An arginine sits on a loop of the bacterial DUF3024 domain-containing protein, held by salt bridges from a 66-residue minibinder. The rest of the site spans nearby strands and loops, out to the target's C-terminus.

Target sequence: MPLPPLVKQLAEKKLTAYCQGKIPSHLQNEIRLNFKFRGNTVTLLESRPAFDMPDTWVDIPVAQFRYDPDAKLWSLFWADRNSRWHPDMEIDPVKDFDRLLQEVERDPTGIYWG

Starting binder: ARKLTKRERRRIRRQARNRRYERQFYANGNFPLPGFPPIRSPADLNAFLDYLDALDDLLDALEDDD

Structure prediction before any mutation:
């Protein structure tokens, strides 16, 4: 089921600002942040030029935000290196998307940014 | 947030460690490791992380014998 339009618009606004603000302008040719919506989820991606094809960019998943429309709560997940998703056990589902984005930036255990 | 199990804490530590090595590789392009083959490609990185995961699994099994 797709995200409700206002829920999606708010998450998109927050993620756009986060992705633009986190990467300094002089590094834009080496690393970028992006995100993709799919169904009731949005995935935060780190993009870098491919090791063996520098004109091609590859996306590495960092975090995934999942919305439960019945509960009206967002949950936070992290990706292991085998492309499996795990819930972030340090924060419960919340109504405010920005709380989860702040948790990704704070990254107290290092599972998002190392 | 509820109290984490021992298995959950190991998974989190392993993920954080793996992210740190990923950051080092992407920042530097390659890097030497004392006593190990140098990390020169994403495939080398994955092989090294597989080795670390296997070592962790072995050490965890030894601790559980007590």
């Amino acid at each position: 089921m797709p995200l409700p339009p206002l829920v999606k618009q708010l998450a998109e606004k927050k993620l756009t600002a986060y992705c633009q603000g986190k990467i300094p302008s002089h590094l834009q040719n080496e690393i970028r942040l992006n995100f993709k919506f799919r169904g009731n989820t949005v995935t935060l991606l780190e993009s870098r030029p491919a090791f063996d094809m520098p004109d091609t960019w590859v996306d590495i998943p960092v975090a995934q935000f999942r919305y439960d429309p019945d509960a009206k709560l967002w949950s936070l997940f992290w990706a292991d290196r085998n492309s499996r998703w795990h819930p972030d056990m340090e924060i419960d589902p919340v109504k405010d998307f920005d709380r989860l984005l702040q948790e990704v930036e704070r990254d107290p255990t290092g599972i998002y940014w190392g | 947030a509820r109290k984490l199990t021992k298995r959950e804490r190991r998974r989190i530590r392993r993920q954080a460690r793996n992210r740190r090595y990923e950051r080092q590789f992407y920042a530097n392009g390659n890097f030497p490791l004392p006593g190990f083959p140098p990390i020169r490609s994403p495939a080398d990185l994955n092989a090294f992380l597989d080795y670390l995961d296997a070592l962790d699994d072995l050490l965890d099994a030894l601790e559980d014998d007590d």

All structures and binding outcomes here are computed, not measured. Each mutant is compared with its parent, the best design so far, and residues belong to the binder unless marked as the target's.

The binder's first helix does most of the touching: Gln15 and Arg19 hydrogen-bond to the target's backbone, and Arg23 pairs with target Glu46. From the second helix, Asp50 and Asp53 meet that loop arginine, target Arg81.

## Position 4

What does Leu4Asn do in the N-terminal loop?

Prediction: Affinity holds steady, and the parent stays. Leucine rests against target Met89, while asparagine hydrogen-bonds to target Glu90 instead. The polar contact may offset the lost hydrophobic one.

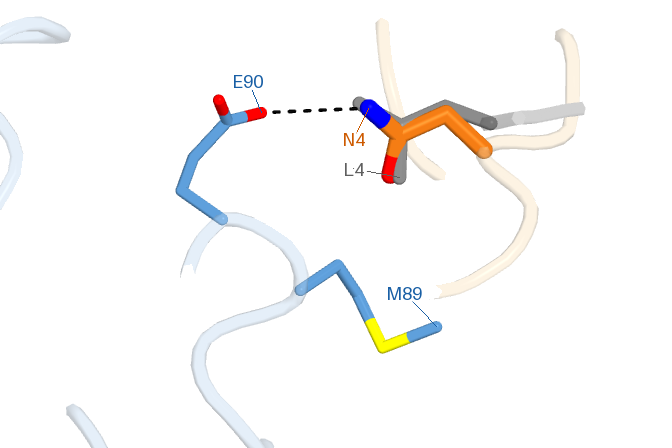
Leu4Asn, with the old side chain in gray, the new in orange, and target Met89 and Glu90 in blue. Throughout, dashed lines are the polar contacts of just the one model drawn; the discussion ignores those that don't recur across predictions.

## Positions 19, 23 and 42

How does Arg19Ser + Arg23Asn + Pro42Ile fare?

Prediction: Affinity falls sharply, with no reliable complex emerging. In the parent, Arg19 hydrogen-bonds to the backbone of target Pro61, Ala79, Ile111 and Tyr112, Arg23 pairs with target Glu46, and Pro42 meets target Phe51. Serine and asparagine probably cannot match arginine's reach.

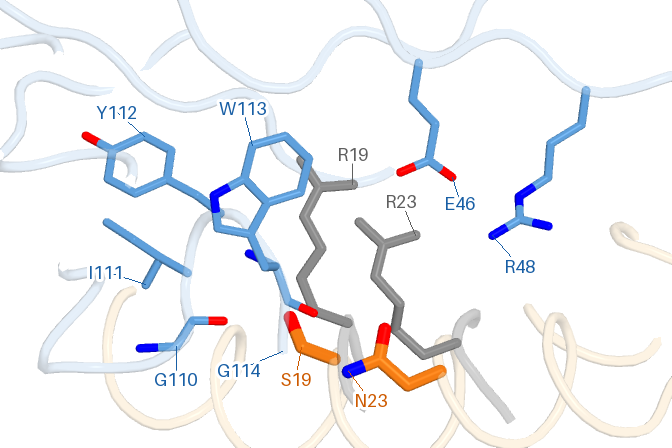
Arg19Ser + Arg23Asn, overlaid on the parent's pose, near target Glu46, Arg48 and Gly110 to Gly114.

## Position 1

Does Ala1Pro matter?

Prediction: It is tolerated, though not adopted. Alanine leans on target Glu90 and makes a backbone hydrogen bond to target Asp92. Proline only grazes them, suggesting that those contacts contribute little.

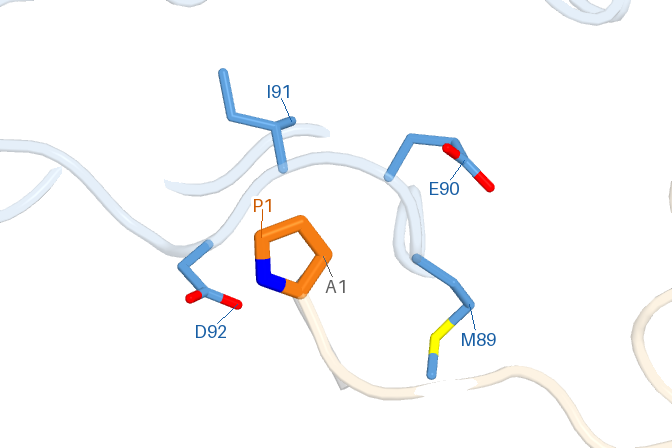
Ala1Pro beside target Met89 to Asp92.

## Positions 28, 30 and 40

What about Asn28Tyr + Asn30Pro + Arg40Ala?

Prediction: Affinity falls. These positions, in the first helix and the following loop, have little or no target contact in the parent. Pro30 now settles against target Phe51, but Gln15 loses its hydrogen bonds to the target's backbone and Arg19 lets go of target Tyr112, plausibly a poor trade.

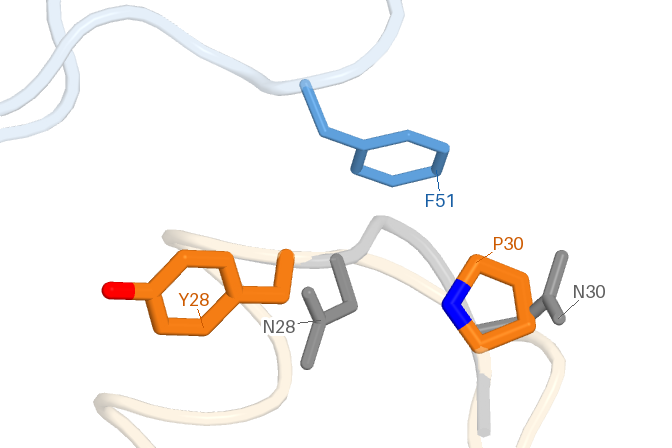
Asn28Tyr + Asn30Pro near target Phe51, with the parent overlaid on the mutant's pose.

## Positions 1, 22 and 49

What follows from Ala1Asn + Glu22Lys + Leu49Met?

Prediction: The trio is very damaging, leaving the binder's placement uncertain. In the parent, Leu49 lies against target Arg81 and Glu22 skims it. Lysine might repel that arginine, though no substitution can be singled out.

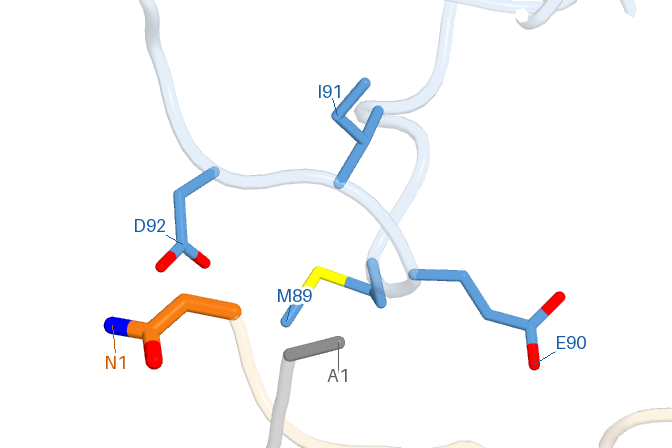
Ala1Asn beside target Met89 to Asp92.

## Positions 1, 19 and 41

And Ala1Lys + Arg19Tyr + Ser41Trp?

Prediction: Affinity falls steeply, and no dependable structure results. Tyrosine cannot reproduce Arg19's fan of hydrogen bonds, and tryptophan may crowd target Phe51 where the small loop residue Ser41 fits. Either could be responsible.

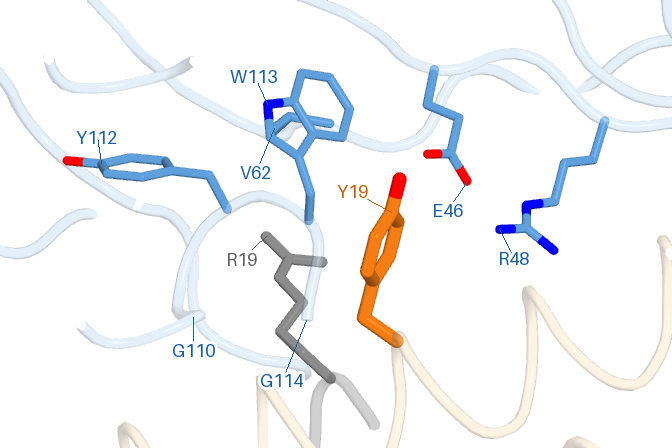
Arg19Tyr among target residues including Val62, Tyr112, Trp113 and Gly114.

## Positions 20, 40 and 50

Where does Arg20Tyr + Arg40Tyr + Asp50Ser lead?

Prediction: The combination is damaging. Asp50's salt bridge with target Arg81 becomes a serine hydrogen bond, and Tyr20 loses most of arginine's contact with target Gly114. Position 40 still just brushes target Phe51, so the other changes seem likelier causes.

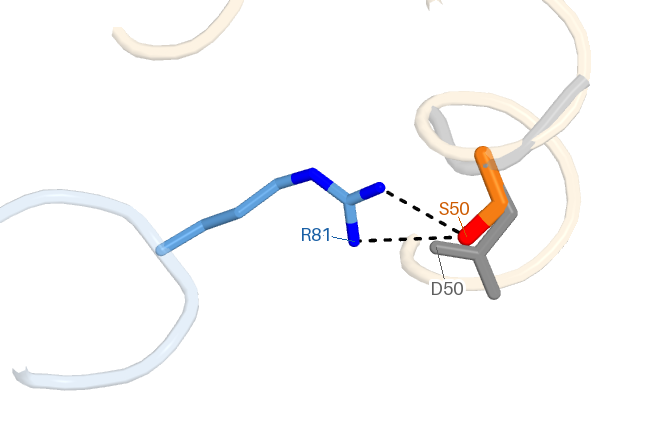
Asp50Ser next to target Arg81.

## Position 8

Does shortening a first-helix acid, Glu8Asp, change anything?

Prediction: Affinity rises, and this mutant becomes the parent. Both acids only graze target Met89, so local contacts do not explain the gain. Nearby, Arg2 gains a backbone hydrogen bond with target Met89 and a salt bridge with target Asp92, while Ile12 leaves target Ile111.

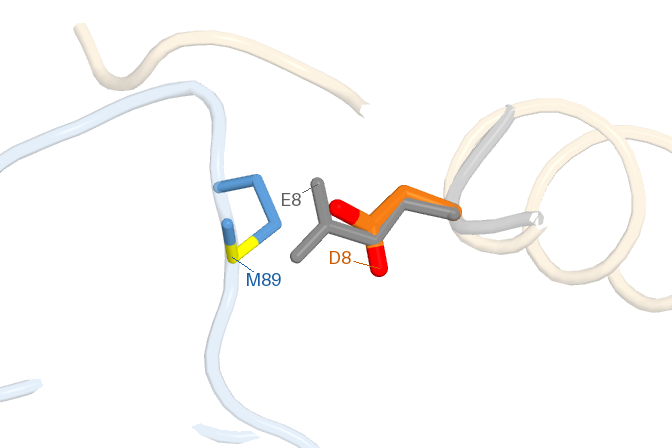
Glu8Asp next to target Met89.

## Positions 4, 11 and 53

How does Leu4Met + Arg11Glu + Asp53Asn compare?

Prediction: Affinity falls a long way. Met4 keeps leucine's contact with target Met89, but Glu11 gives up arginine's packing against target Trp78 and His86, and neutral Asn53 loses the salt bridge to target Arg81. Gln15 also drops its hydrogen bonds to target Ala79 and Ile111. These losses may add up.

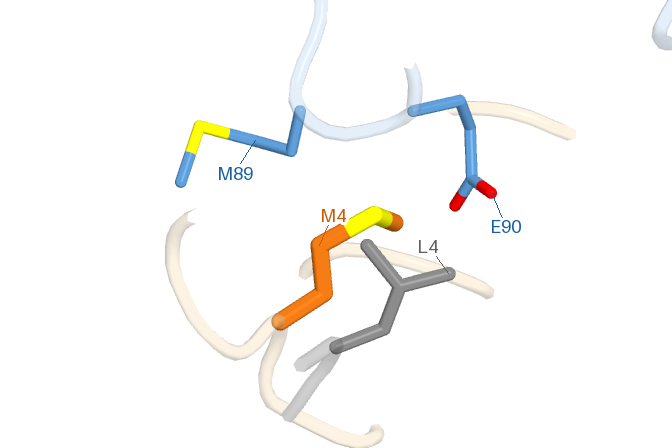
Leu4Met beside target Met89 and Glu90.

## Positions 23, 26 and 46

What happens with Arg23Phe + Tyr26Val + Asn46Gln?

Prediction: This set is severely damaging and yields no trustworthy complex. Phenylalanine cannot replace Arg23's salt bridge to target Glu46 or its hydrogen bonds to the backbone of target Tyr112 and Trp113. Valine may also fall short of target Arg48, which Tyr26 reaches.

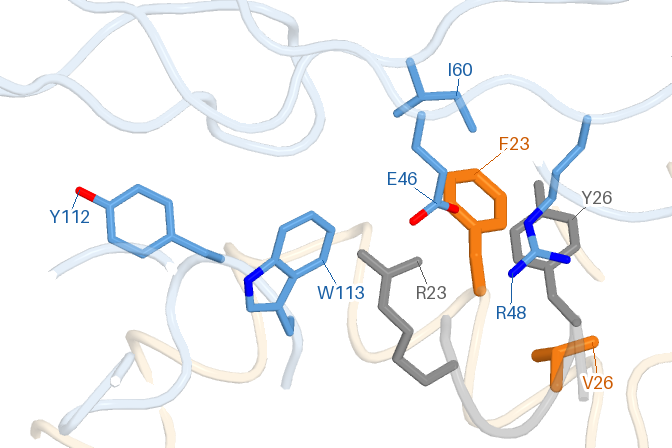
Arg23Phe + Tyr26Val, overlaid on the parent's pose, near target Glu46, Arg48, Ile60, Tyr112 and Trp113.

## Position 46

What does Asn46Asp do in the second helix?

Prediction: Affinity is essentially unchanged, so the parent remains. A glancing contact with target Arg81 becomes a salt bridge, while Arg2 loses its own with target Asp92. The effects may cancel.

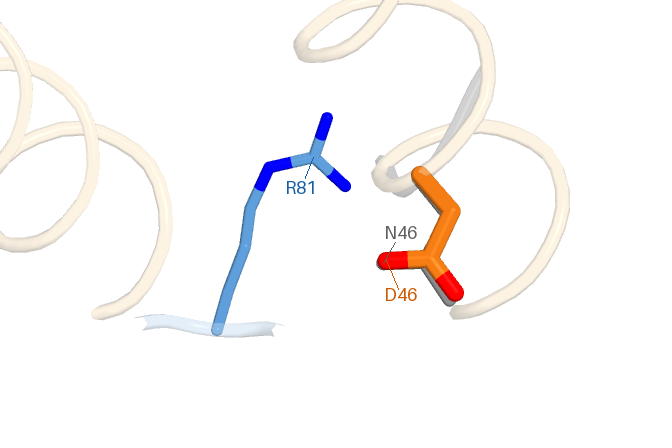
Asn46Asp next to target Arg81.

## Positions 2, 3 and 16

How about Arg2Tyr + Lys3Arg + Ala16Ile?

Prediction: Affinity falls heavily, and the binder cannot be placed reliably. Tyrosine lacks the charge that pairs Arg2 with target Asp92, while Lys3 has little contact to lose. Ala16 lies against target Gly110, where branched isoleucine may not fit.

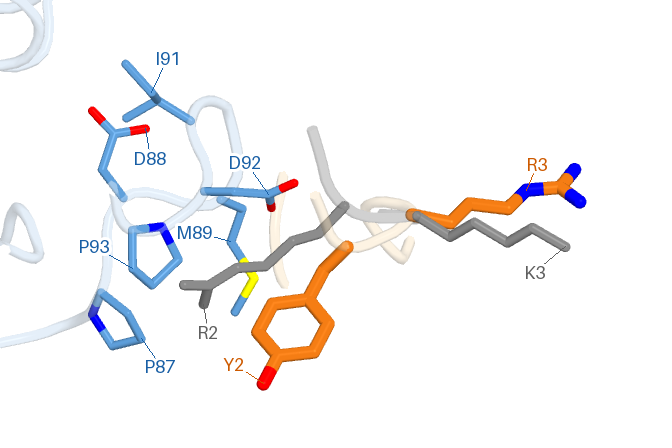
Arg2Tyr + Lys3Arg near target residues including Met89 and Asp92.

## Positions 3, 19 and 23

What comes of Lys3Asn + Arg19Tyr + Arg23Lys?

Prediction: It is highly damaging, with no convincing bound arrangement. Both arginines that hydrogen-bond to the target's C-terminal backbone are gone. Lysine keeps the charge but lacks the flat, donor-rich guanidinium group, though its effect cannot be separated from the others.

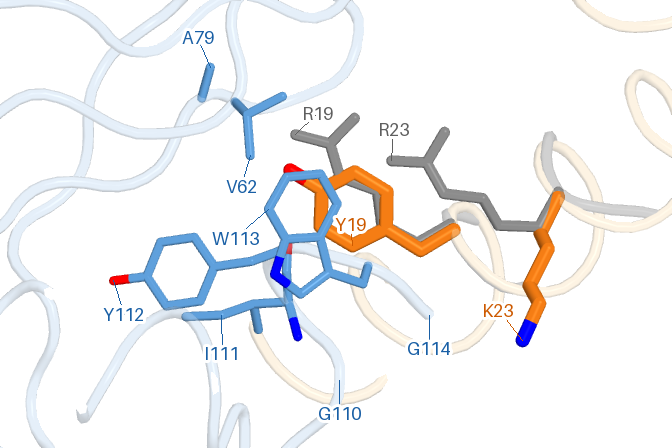
Arg19Tyr + Arg23Lys, overlaid on the parent's pose, near target Val62, Ala79 and Gly110 to Gly114.

## Positions 15, 16 and 46

Does Gln15Asn + Ala16Thr + Asn46Ser make a difference?

Prediction: Affinity falls. Thr16 adds a hydrogen bond to the backbone of target Thr109, and position 46 stays marginal. Asn15 still touches target Trp78 but, probably because it is shorter, misses the backbone of target Ala79 and Ile111. Arg19 also loses its bond to target Ile111.

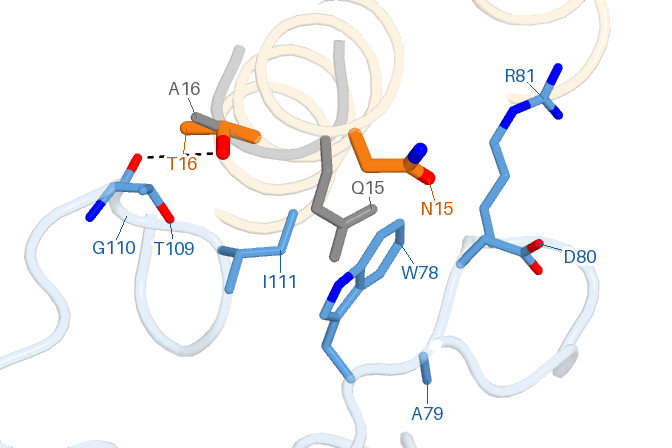
Gln15Asn + Ala16Thr near target Trp78 to Arg81 and Thr109 to Ile111.

## Positions 4, 16 and 19

What is the effect of Leu4Thr + Ala16Leu + Arg19His?

Prediction: Affinity falls drastically, leaving no credible complex to inspect. Leucine may be too bulky beside target Gly110, and histidine too short for Arg19's hydrogen bonds. Position 4 seems a less likely cause, since it accepts asparagine.

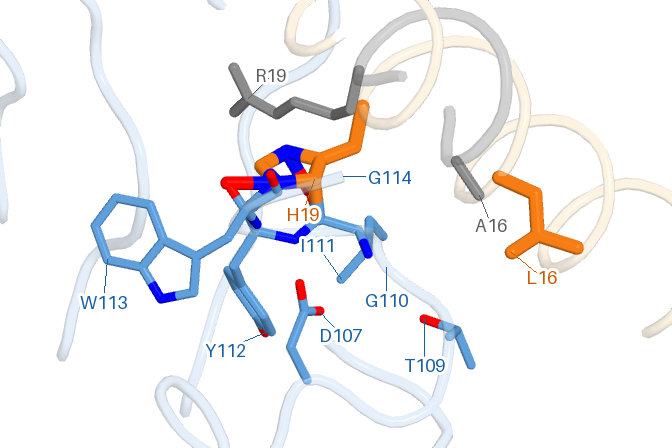
Ala16Leu + Arg19His near target Asp107 and Thr109 to Gly114.

## Positions 27, 30 and 33

How does Ala27Asp + Asn30Pro + Leu33Pro fare?

Prediction: The set is advantageous, and all three substitutions carry forward. None of the original residues steadily touches the target. Now Asp27, late in the first helix, forms a salt bridge with target Arg48, and Phe25 gains contact with target Phe51. The prolines stay off the target and might stiffen their loop, but individual credit cannot be assigned.

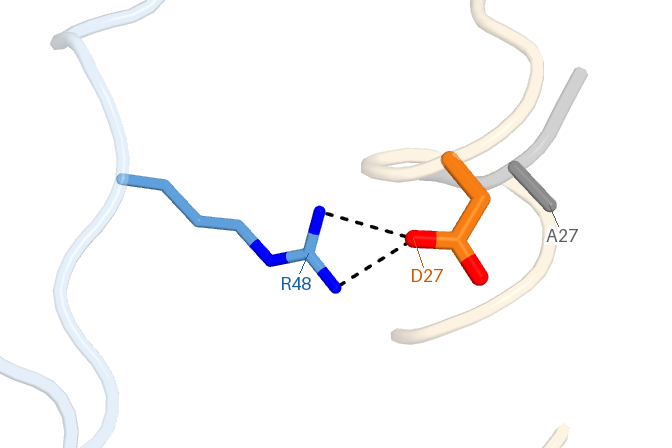
Ala27Asp next to target Arg48.

## Position 18

What does Asn18Asp do in the first helix?

Prediction: It is tolerated, and the parent is kept. Aspartate turns a faint contact with target Arg81 into a salt bridge. Arg17 now also sits near that positive charge, and repulsion may offset the attraction.

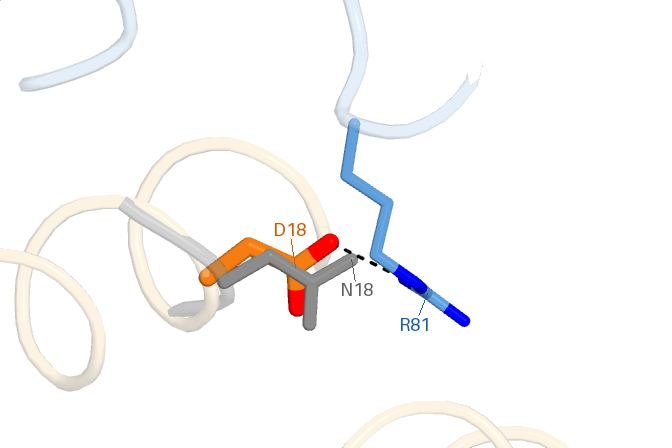
Asn18Asp next to target Arg81.

## Positions 11, 18 and 22

What about Arg11Thr + Asn18Asp + Glu22Gln?

Prediction: Affinity rises, and all three are kept. Thr11 retains contact with target Trp78 but not target His86, Asp18 again pairs with target Arg81, and Gln22, like glutamate, just skims that arginine. Since Asn18Asp alone changes little, at least one companion seems to matter, though the contacts do not show why.

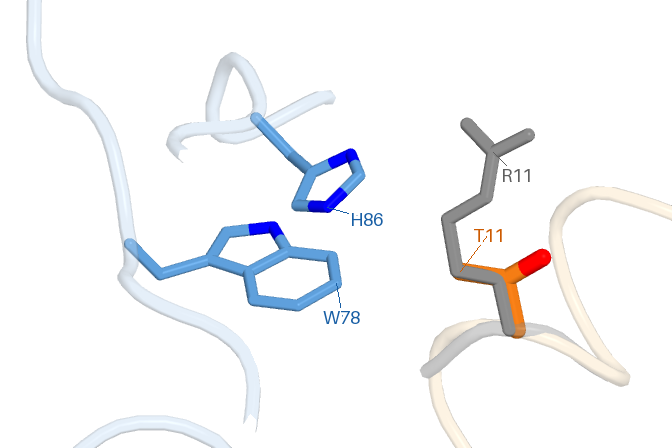
Arg11Thr beside target Trp78 and His86.

## What the target wants

The best design carries Glu8Asp + Arg11Thr + Asn18Asp + Glu22Gln + Ala27Asp + Asn30Pro + Leu33Pro. Its interface is confidently modelled, and its predicted affinity is far above the starting binder's.

Final binder: ARKLTKRDRRTIRRQARDRRYQRQFYDNGPFPPPGFPPIRSPADLNAFLDYLDALDDLLDALEDDD

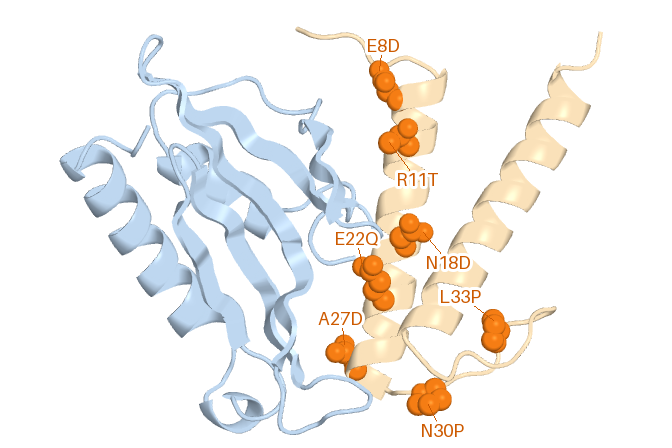
The final complex, with the target in pale blue, the binder in pale orange and changed side chains as orange spheres.

The predictions favor long hydrogen-bonding side chains on the first helix: Gln15 and Arg19 for the target's backbone around Ala79 and Ile111, and Arg23 for target Glu46 and Trp113. They also favor a small Ala16 against target Gly110. Every mutant altering these positions loses predicted affinity, although each carries several substitutions.

Around this core, the favored design offers acids to the target's arginines: Asp27 for target Arg48, and Asp18, Asp50 and Asp53 for target Arg81. Simply adding another acid there is not expected to help. Aromatic Phe25 and Tyr26 cover target Phe51 and Ile60, and aspartate is preferred to glutamate at position 8, while positions 1 and 4 allow some variation.

The predictions argue against shortening the core side chains or swapping them for aromatics, adding bulk at position 16, and removing the second helix's acids that face target Arg81.